Antibody mutations against a Mesorhizobium L-amino acid ligase C-terminal domain-containing protein

Target sequence, possibly one domain of the protein: MRRSHSQTAVARFLVPDREGTLDWIGGDNRAAAVSGVAEVKLYLEPKTPIVRNGDTGDLIGYVIAASPTRARADAILQRAVGLIDWSITPFST

Starting antibody Fv, numbered sequentially along each chain: VH: EVQLVESGGGLVQPGGSLRLSCAASGFSISDYFMHWVRQAPGKGLEWVGLIQAWDGKTIYDPKFQDRATISADNSKNTAYLQMNSLRAEDTAVYYCAREKSQRLDYWGQGTLVTVSS VL: DIQMTQSPSSLSASVGDRVTITCRASRDIRNYLNWYQQKPGKAPKVLIYYADQLEEGVPSRFSGSGSGTDYTLTISSLQPEDFATYYCLQTKQLLATFGQGTKVEIK

Predicted structure:
Amino acid sequence: MRRSHSQTAVARFLVPDREGTLDWIGGDNRAAAVSGVAEVKLYLEPKTPIVRNGDTGDLIGYVIAASPTRARADAILQRAVGLIDWSITPFST
Amino acid sequence: EVQLVESGGGLVQPGGSLRLSCAASGFSISDYFMHWVRQAPGKGLEWVGLIQAWDGKTIYDPKFQDRATISADNSKNTAYLQMNSLRAEDTAVYYCAREKSQRLDYWGQGTLVTVSS
Amino acid sequence: DIQMTQSPSSLSASVGDRVTITCRASRDIRNYLNWYQQKPGKAPKVLIYYADQLEEGVPSRFSGSGSGTDYTLTISSLQPEDFATYYCLQTKQLLATFGQGTKVEIK
Repeated sequence: MRRSHSQTAVARFLVPDREGTLDWIGGDNRAAAVSGVAEVKLYLEPKTPIVRNGDTGDLIGYVIAASPTRARADAILQRAVGLIDWSITPFST
Repeated sequence: EVQLVESGGGLVQPGGSLRLSCAASGFSISDYFMHWVRQAPGKGLEWVGLIQAWDGKTIYDPKFQDRATISADNSKNTAYLQMNSLRAEDTAVYYCAREKSQRLDYWGQGTLVTVSS
Repeated sequence: DIQMTQSPSSLSASVGDRVTITCRASRDIRNYLNWYQQKPGKAPKVLIYYADQLEEGVPSRFSGSGSGTDYTLTISSLQPEDFATYYCLQTKQLLATFGQGTKVEIK
């Protein structure tokens, strides 16, 4: 990794609130437009199952922000993650 | 209850300016994209621009870029549209709308601006 | 910016008919496409978002489909209250653009 300026990078995982079928996900384009967001990555496509097994298979994706300070990077992340939204239909019990 | 109320419409002379307000209640505009959309009589919807109310960043349709200004006053929970150098074709109903999850889920009733010939 | 071409400009149909309205984007919009209904004298109302997701409270006779550049709104069995003008909107970019609208008239 190349560091050209004094920047702090902070990542936030997009964690599903339940197991089930991911019906849709959106807002990655809005999150990517927030100043200071370095990357938005979605692991899953709509209509795929989410099953908890303790690895990346139970994560929706991530967002990375970079800023001169940790506090500003955290604020950027909080805004960007708040613009990402999804719907999960639970599996039958 | 979420509500948007536009005001500031009326009759304006060609070459004049307008300043429209969009007063929001039931939510904080500082968490949203706020849009302005207009509609000339008998015509379709025309997107004017938006503001990211938390940081004041704006995007405009290029048609309006050099004469429109969208702003927000988060302490008054109000968004604004200023347009200068008005022409007859700017006669329209002007709507404000909130964006949630990539759609305009709440709209105001609109305010009519008439630019006299 | 992304241009949206909506067709037809208008149509007439009978109660019970299946109606389709199309929008074509000048480039891929990755399903960032809304459909709106507007009745005379009223503000528009969202029907469909993310190309195929039905807004809560909207009757199930409305559906959306498509991908890439080509998108369709379908009304499976037209009702008298569906007399309105319909618009698509792309939100792939912050610079959003509407289609020109389709006026649906009930015979």

All structures and binding effects here are computed predictions, not experimental measurements.

1. Problem: Heavy-chain Lys57 hydrogen-bonds to the target's Ala33 backbone, and light-chain Tyr50 rests on target Trp24 and Gly26. Is arginine in place of Lys57, with proline in place of Tyr50, an improvement? Solution: No, a predicted step backward. Arginine finds no steady partner and proline keeps only Trp24; either mutation could be responsible.

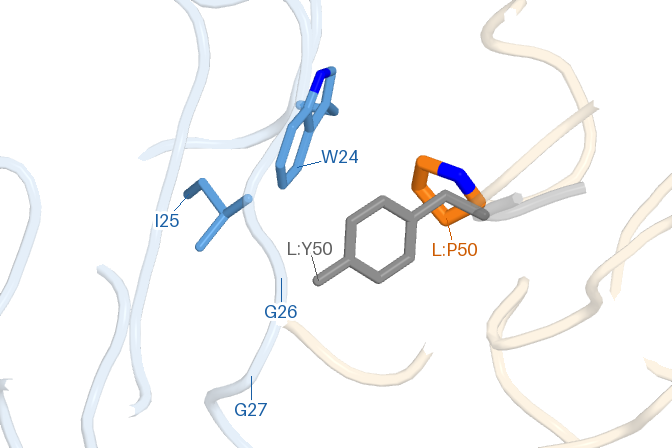
Proline (orange) in place of light-chain Tyr50 (gray), with target Trp24 and Gly26 (blue). Here and below, any dashes link polar atoms that lie close in one sampled model; some don't hold up in repeat predictions, and the text doesn't count them.

2. Problem: Light-chain Arg30 forms a salt bridge with target Asp28, and light-chain Gln53 lies against target Trp24. Leucine in place of Arg30, histidine in place of Gln53: gain, loss, or wash? Solution: A large predicted loss. The mutant cannot be placed reliably on the target, so contacts cannot tell us why.

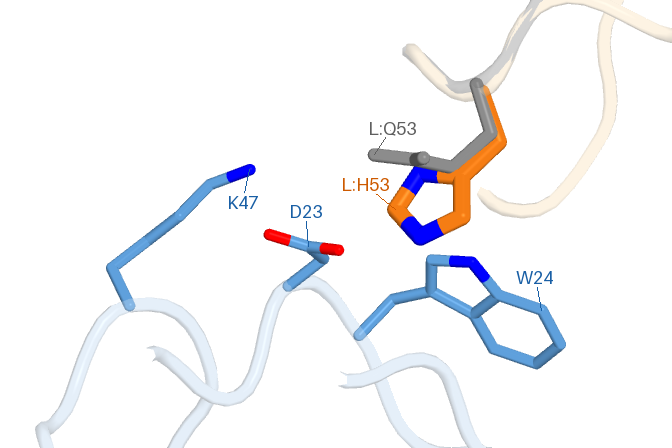
Histidine in place of light-chain Gln53, overlaid on the earlier pose near target Trp24.

3. Problem: Heavy-chain Asp31 pairs with target Arg79, heavy-chain Gln102 contacts target Asn29 and Arg30, and light-chain Tyr32 spans target Gly26 through Asn29. Would methionine in place of Asp31, threonine in place of Gln102 and serine in place of Tyr32 be a step backward? Solution: Yes, predicted binding worsens. Methionine and threonine only graze the target, and serine disengages. Losing a salt bridge and several hydrogen bonds together probably explains it.

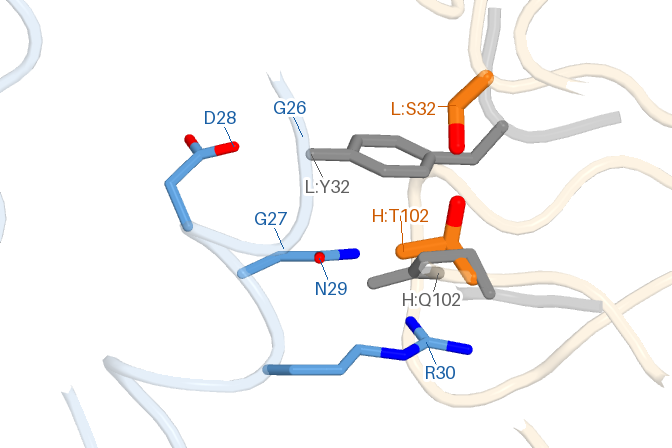
Threonine in place of heavy-chain Gln102 and serine in place of light-chain Tyr32, beside target Gly26 through Arg30.

4. Problem: Heavy-chain Gln102 and the light-chain Lys92 backbone hydrogen-bond to target Asn29, while light-chain Gln93 brushes target Arg30. Our budget covers only improvements. Do asparagine in place of each glutamine and tyrosine in place of Lys92 qualify? Solution: They qualify; predicted binding rises, and this becomes the working design. Both Asn29 bonds persist, the Asn93 backbone bonds to target Arg30, and light-chain Tyr50 bonds to target Asp85. The added hydrogen bonds may help, though no mutation is tested alone.

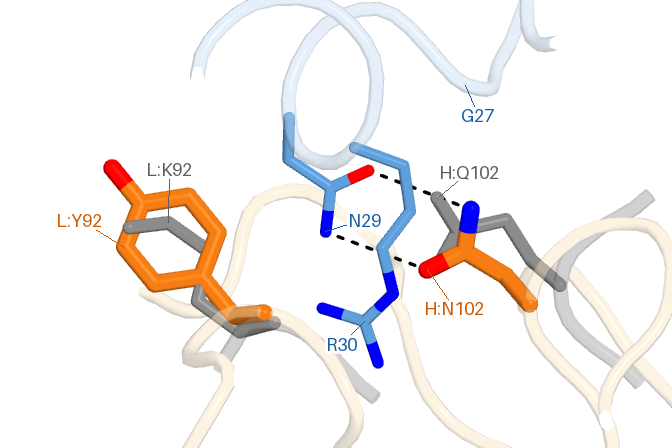
Asparagine in place of heavy-chain Gln102 and tyrosine in place of light-chain Lys92, near target Asn29 and Arg30.

5. Problem: Heavy-chain Ser30 and Gln52 merely skim target Arg79 and Ala33, respectively. Does aspartate in place of Ser30, with leucine in place of Gln52, improve on the working design? Solution: Yes, a predicted improvement, and both carry forward. Neither newcomer makes much contact, but the pose shifts, settling heavy-chain Trp54 against target Val34, Ala75 and Ile76. That nonpolar packing may outweigh losses that include the light-chain Arg30 salt bridge.

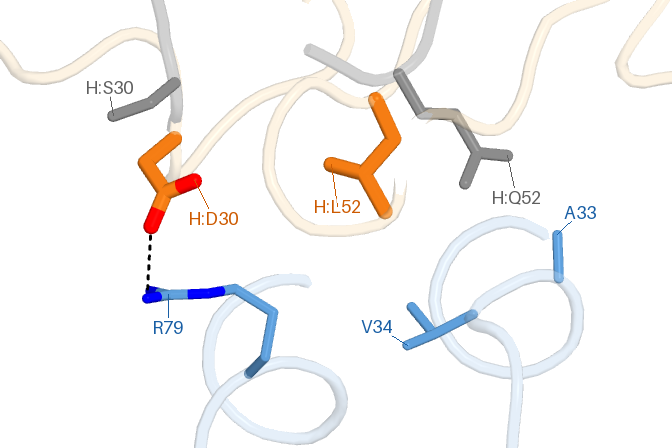
Aspartate and leucine in place of heavy-chain Ser30 and Gln52, with target Ala33, Val34 and Arg79.

6. Problem: Heavy-chain Trp54 covers target Val34 and the helix from Arg72 to Arg79; heavy-chain Glu99 salt-bridges target Arg30. Glutamate in place of Trp54, tyrosine in place of Glu99: gain, loss, or wash? Solution: A heavy predicted loss. No dependable pose emerges. Removing a charge pair and putting charge against a partly nonpolar patch are both plausible causes.

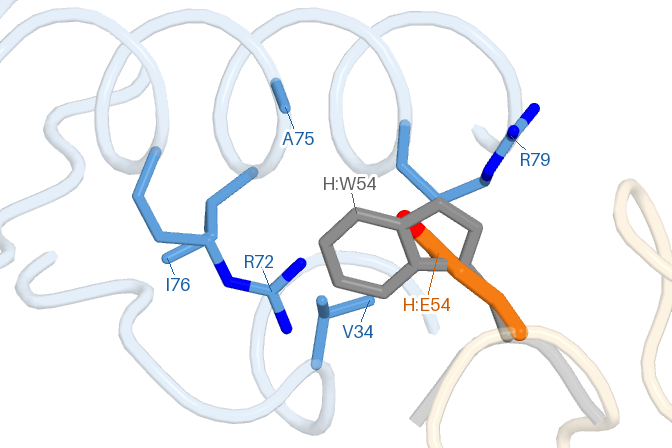
Glutamate in place of heavy-chain Trp54, overlaid on the earlier pose near target Val34, Ile76 and Arg79.

7. Problem: Heavy-chain Trp54 covers that same patch, and light-chain Tyr50 meets target Trp24 and Pro46. Would isoleucine in place of Trp54 and leucine in place of Tyr50 set us back? Solution: No, the prediction is more like standing still, and the working design stays. Isoleucine keeps only target Arg79, and leucine only Trp24. Smaller hydrophobic side chains apparently suffice.

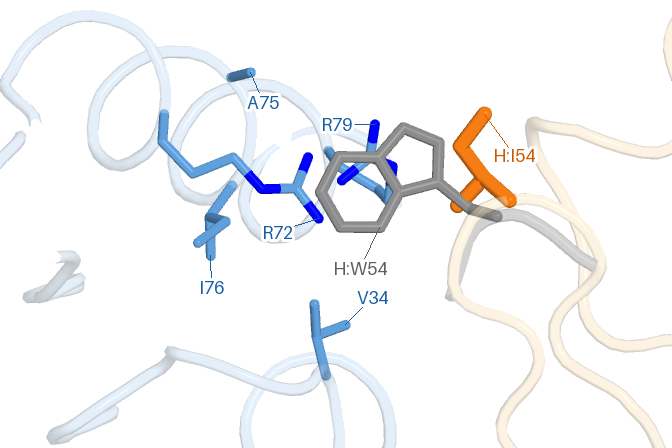
Isoleucine in place of heavy-chain Trp54, with target Val34, Ile76 and Arg79.

8. Problem: Heavy-chain Phe33 presses against target Arg30 and Leu83, and light-chain Gln53 against target Trp24. If we pay only for gains, does glutamate in place of Phe33, with tyrosine in place of Gln53, qualify? Solution: It doesn't; predicted binding falls sharply. Tyrosine keeps Trp24 and adds target Asp23, but glutamate loses Leu83. A carboxylate probably suits that nonpolar neighbour poorly, although tyrosine may share the blame.

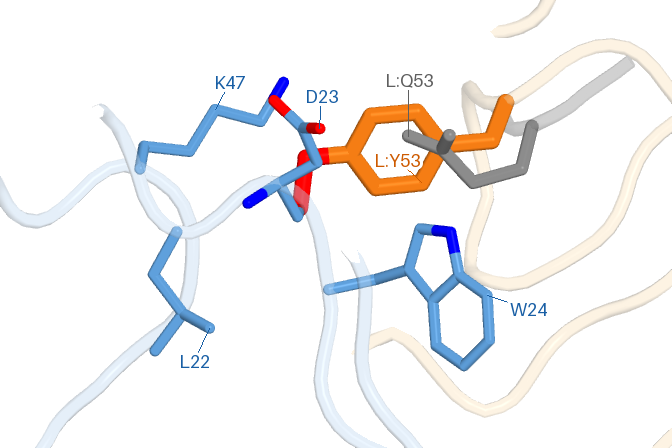
Tyrosine in place of light-chain Gln53, beside target Asp23 and Trp24.

9. Problem: Heavy-chain Phe33 touches target Arg30 and Leu83; light-chain Tyr32 touches target Asp28 and Asn29. Is tyrosine in place of Phe33, with valine in place of Tyr32, an improvement? Solution: No, it is predicted to be on par, and neither is kept. Tyr33 preserves the packing and hydrogen-bonds to the target's Arg30 backbone, while valine makes no lasting contact. Perhaps the effects cancel, or Tyr32 matters little.

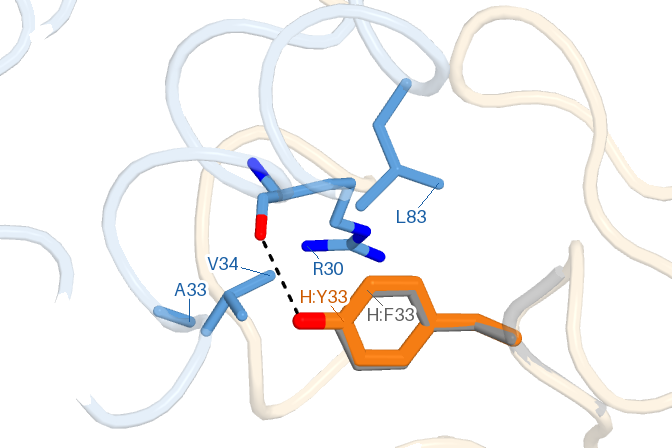
Tyrosine in place of heavy-chain Phe33, with target Arg30 and Leu83.

10. Problem: Take those same two residues, plus light-chain Thr91, whose backbone bonds to target Asn29 and Arg30. Methionine in place of heavy-chain Phe33, threonine in place of light-chain Tyr32, serine in place of Thr91: gain, loss, or wash? Solution: A predicted loss. Methionine misses target Leu83, threonine disengages, and serine drops the Asn29 bond. The missing ring at heavy-chain position 33 is one suspect among several.

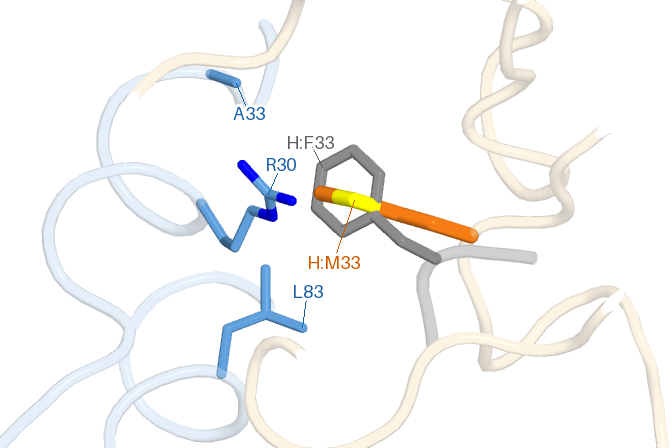
Methionine in place of heavy-chain Phe33, with target Arg30 and Leu83.

11. Problem: Heavy-chain Asp30 grazes target Arg79, and the light-chain Tyr92 backbone bonds to target Asn29. Would serine in place of Asp30 and leucine in place of Tyr92 be a step backward? Solution: No, modelled binding stands still, as does the working design. Both contacts survive, probably because one is marginal and the other needs no particular side chain.

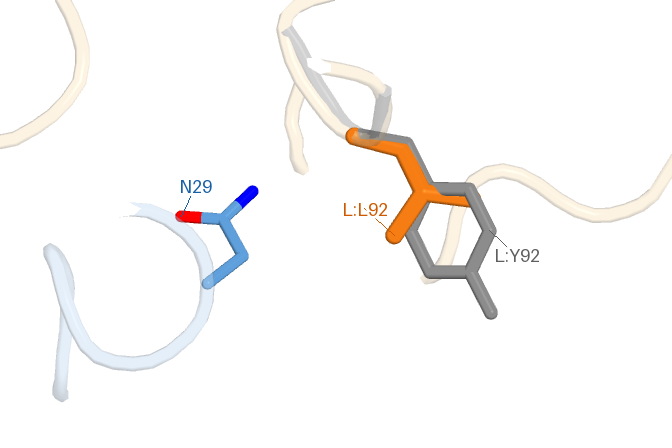
Leucine in place of light-chain Tyr92, beside target Asn29.

12. Problem: Heavy-chain Glu99 pairs with target Arg30, and light-chain Tyr50 lies on target Trp24 and Pro46. Does glycine in place of Glu99, with lysine in place of Tyr50, fit a budget reserved for improvements? Solution: It doesn't; predicted binding drops steeply. No reliable pose is found. Both mutants lacking Glu99 fare this way, which implicates its salt bridge, though each carries another mutation.

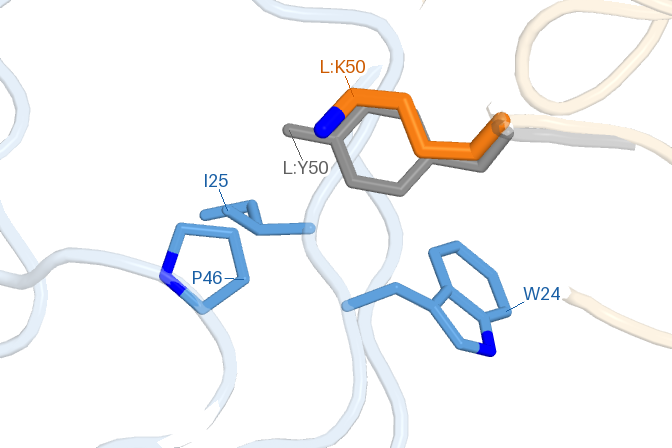
Lysine in place of light-chain Tyr50, overlaid on the earlier pose near target Trp24 and Pro46.

13. Problem: Heavy-chain Lys57 bonds to target Ala33, light-chain Tyr50 meets target Trp24 and Pro46, and light-chain Leu94 meets target Arg30 and Ala33. Do tryptophan in place of Lys57, phenylalanine in place of Tyr50 and methionine in place of Leu94 improve matters? Solution: No, computed binding is level, so none is retained. Tryptophan touches Ala33 without the hydrogen bond, phenylalanine covers target Trp24 through Gly26, and methionine matches leucine's contacts. Comparable packing seems enough.

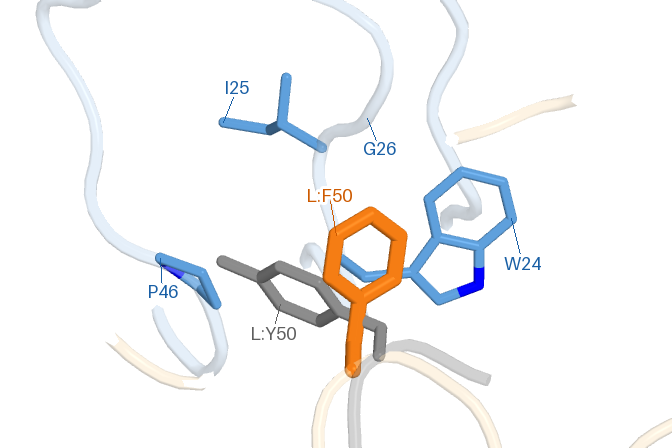
Phenylalanine in place of light-chain Tyr50, with target Trp24, Ile25 and Gly26.

14. Problem: Heavy-chain Asp55 hydrogen-bonds to target Ser35; heavy-chain Ser101 touches target Trp24 and bonds to target Asp85. Glutamate in place of Asp55, threonine in place of Ser101: gain, loss, or wash? Solution: A predicted gain, and both join the working design. Glutamate preserves the Ser35 bonds, while threonine gives up the hydrogen bond and nestles against target Trp24, Gly26 and Asp85. Its extra methyl may improve the fit, but glutamate could also contribute.

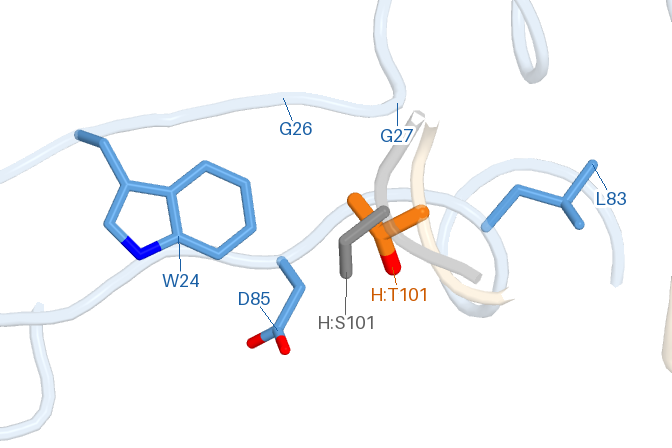
Threonine in place of heavy-chain Ser101, with target Trp24, Gly26 and Asp85.

15. Problem: Heavy-chain Asp30 and Leu52 lightly brush target Arg79 and Val34, respectively. Would asparagine in place of Asp30 and alanine in place of Leu52 cost us ground? Solution: No, predicted binding holds about steady, and the working design stays. The asparagine's backbone bonds to Arg79, while alanine loses touch. Leucine's own contact therefore seems minor.

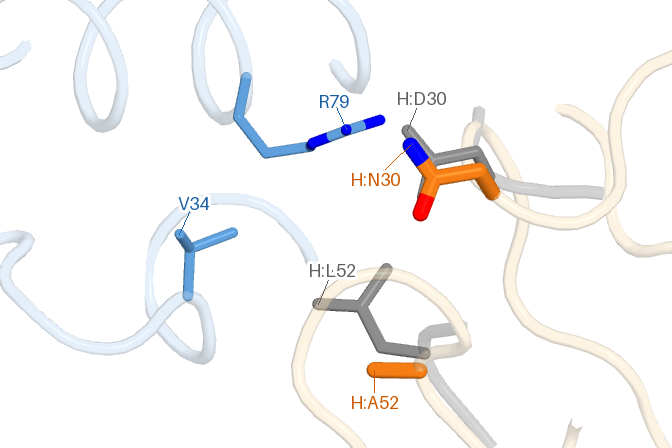
Asparagine and alanine in place of heavy-chain Asp30 and Leu52, with target Val34 and Arg79.

16. Problem: Heavy-chain Asp30 skims target Arg79, and the light-chain Asn93 backbone bonds to target Arg30. With funds only for gains, do serine in place of Asp30 and glutamine in place of Asn93 qualify? Solution: They don't; predicted binding is flat. Both reversions preserve these contacts, suggesting that the earlier gains owe little to these two side chains.

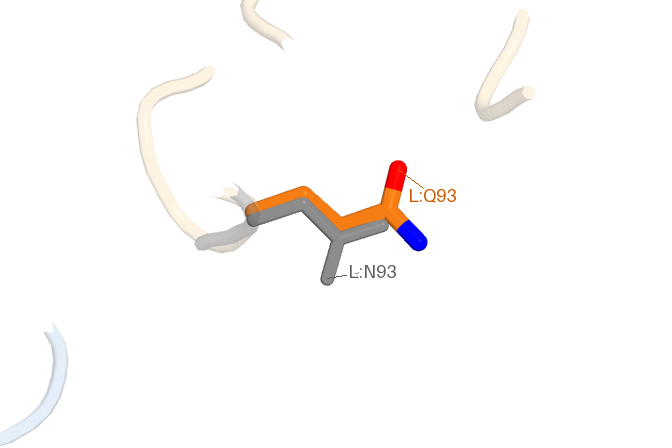
Glutamine in place of light-chain Asn93.

The best design overall is mutant 14, predicted to bind far better than the start. It carries heavy-chain Asp30, Leu52, Glu55, Thr101 and Asn102, with light-chain Tyr92 and Asn93.

Final sequence: VH: EVQLVESGGGLVQPGGSLRLSCAASGFSIDDYFMHWVRQAPGKGLEWVGLILAWEGKTIYDPKFQDRATISADNSKNTAYLQMNSLRAEDTAVYYCAREKTNRLDYWGQGTLVTVSS VL: DIQMTQSPSSLSASVGDRVTITCRASRDIRNYLNWYQQKPGKAPKVLIYYADQLEEGVPSRFSGSGSGTDYTLTISSLQPEDFATYYCLQTYNLLATFGQGTKVEIK

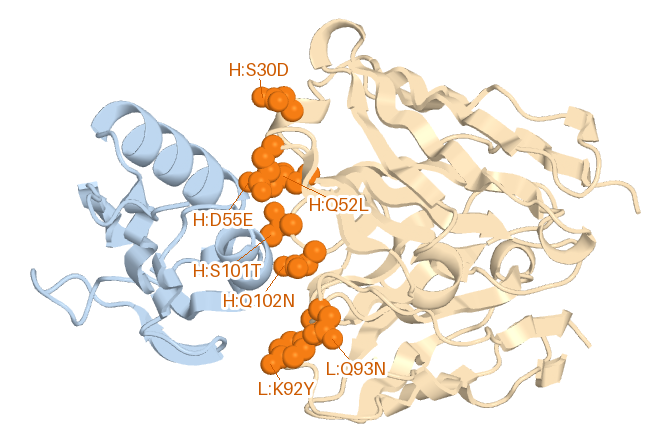
The final complex, with the target pale blue, the binder pale orange and mutated side chains as orange spheres.

So what does this target want? Since the mutations come in groups, each preference is an inference. Around target Arg30, the predictions favor heavy-chain Glu99 for the salt bridge and an aromatic ring at heavy-chain position 33 that also reaches target Leu83. They favor hydrophobic side chains at heavy-chain position 54, against the target's Arg79 helix, and light-chain position 50, against target Trp24. Heavy-chain Glu55, Thr101 and Asn102, facing target Ser35, Trp24 and Asn29 respectively, are conservative changes that accompany gains. Light-chain positions 91 to 93 hold target Asn29 and Arg30 through backbone bonds, leaving some side-chain freedom at 92 and 93.

The predictions argue against removing heavy-chain Glu99, putting charge at heavy-chain positions 33 or 54, or putting lysine or proline at light-chain position 50. They also suggest caution with aromatic rings in place of light-chain Gln53.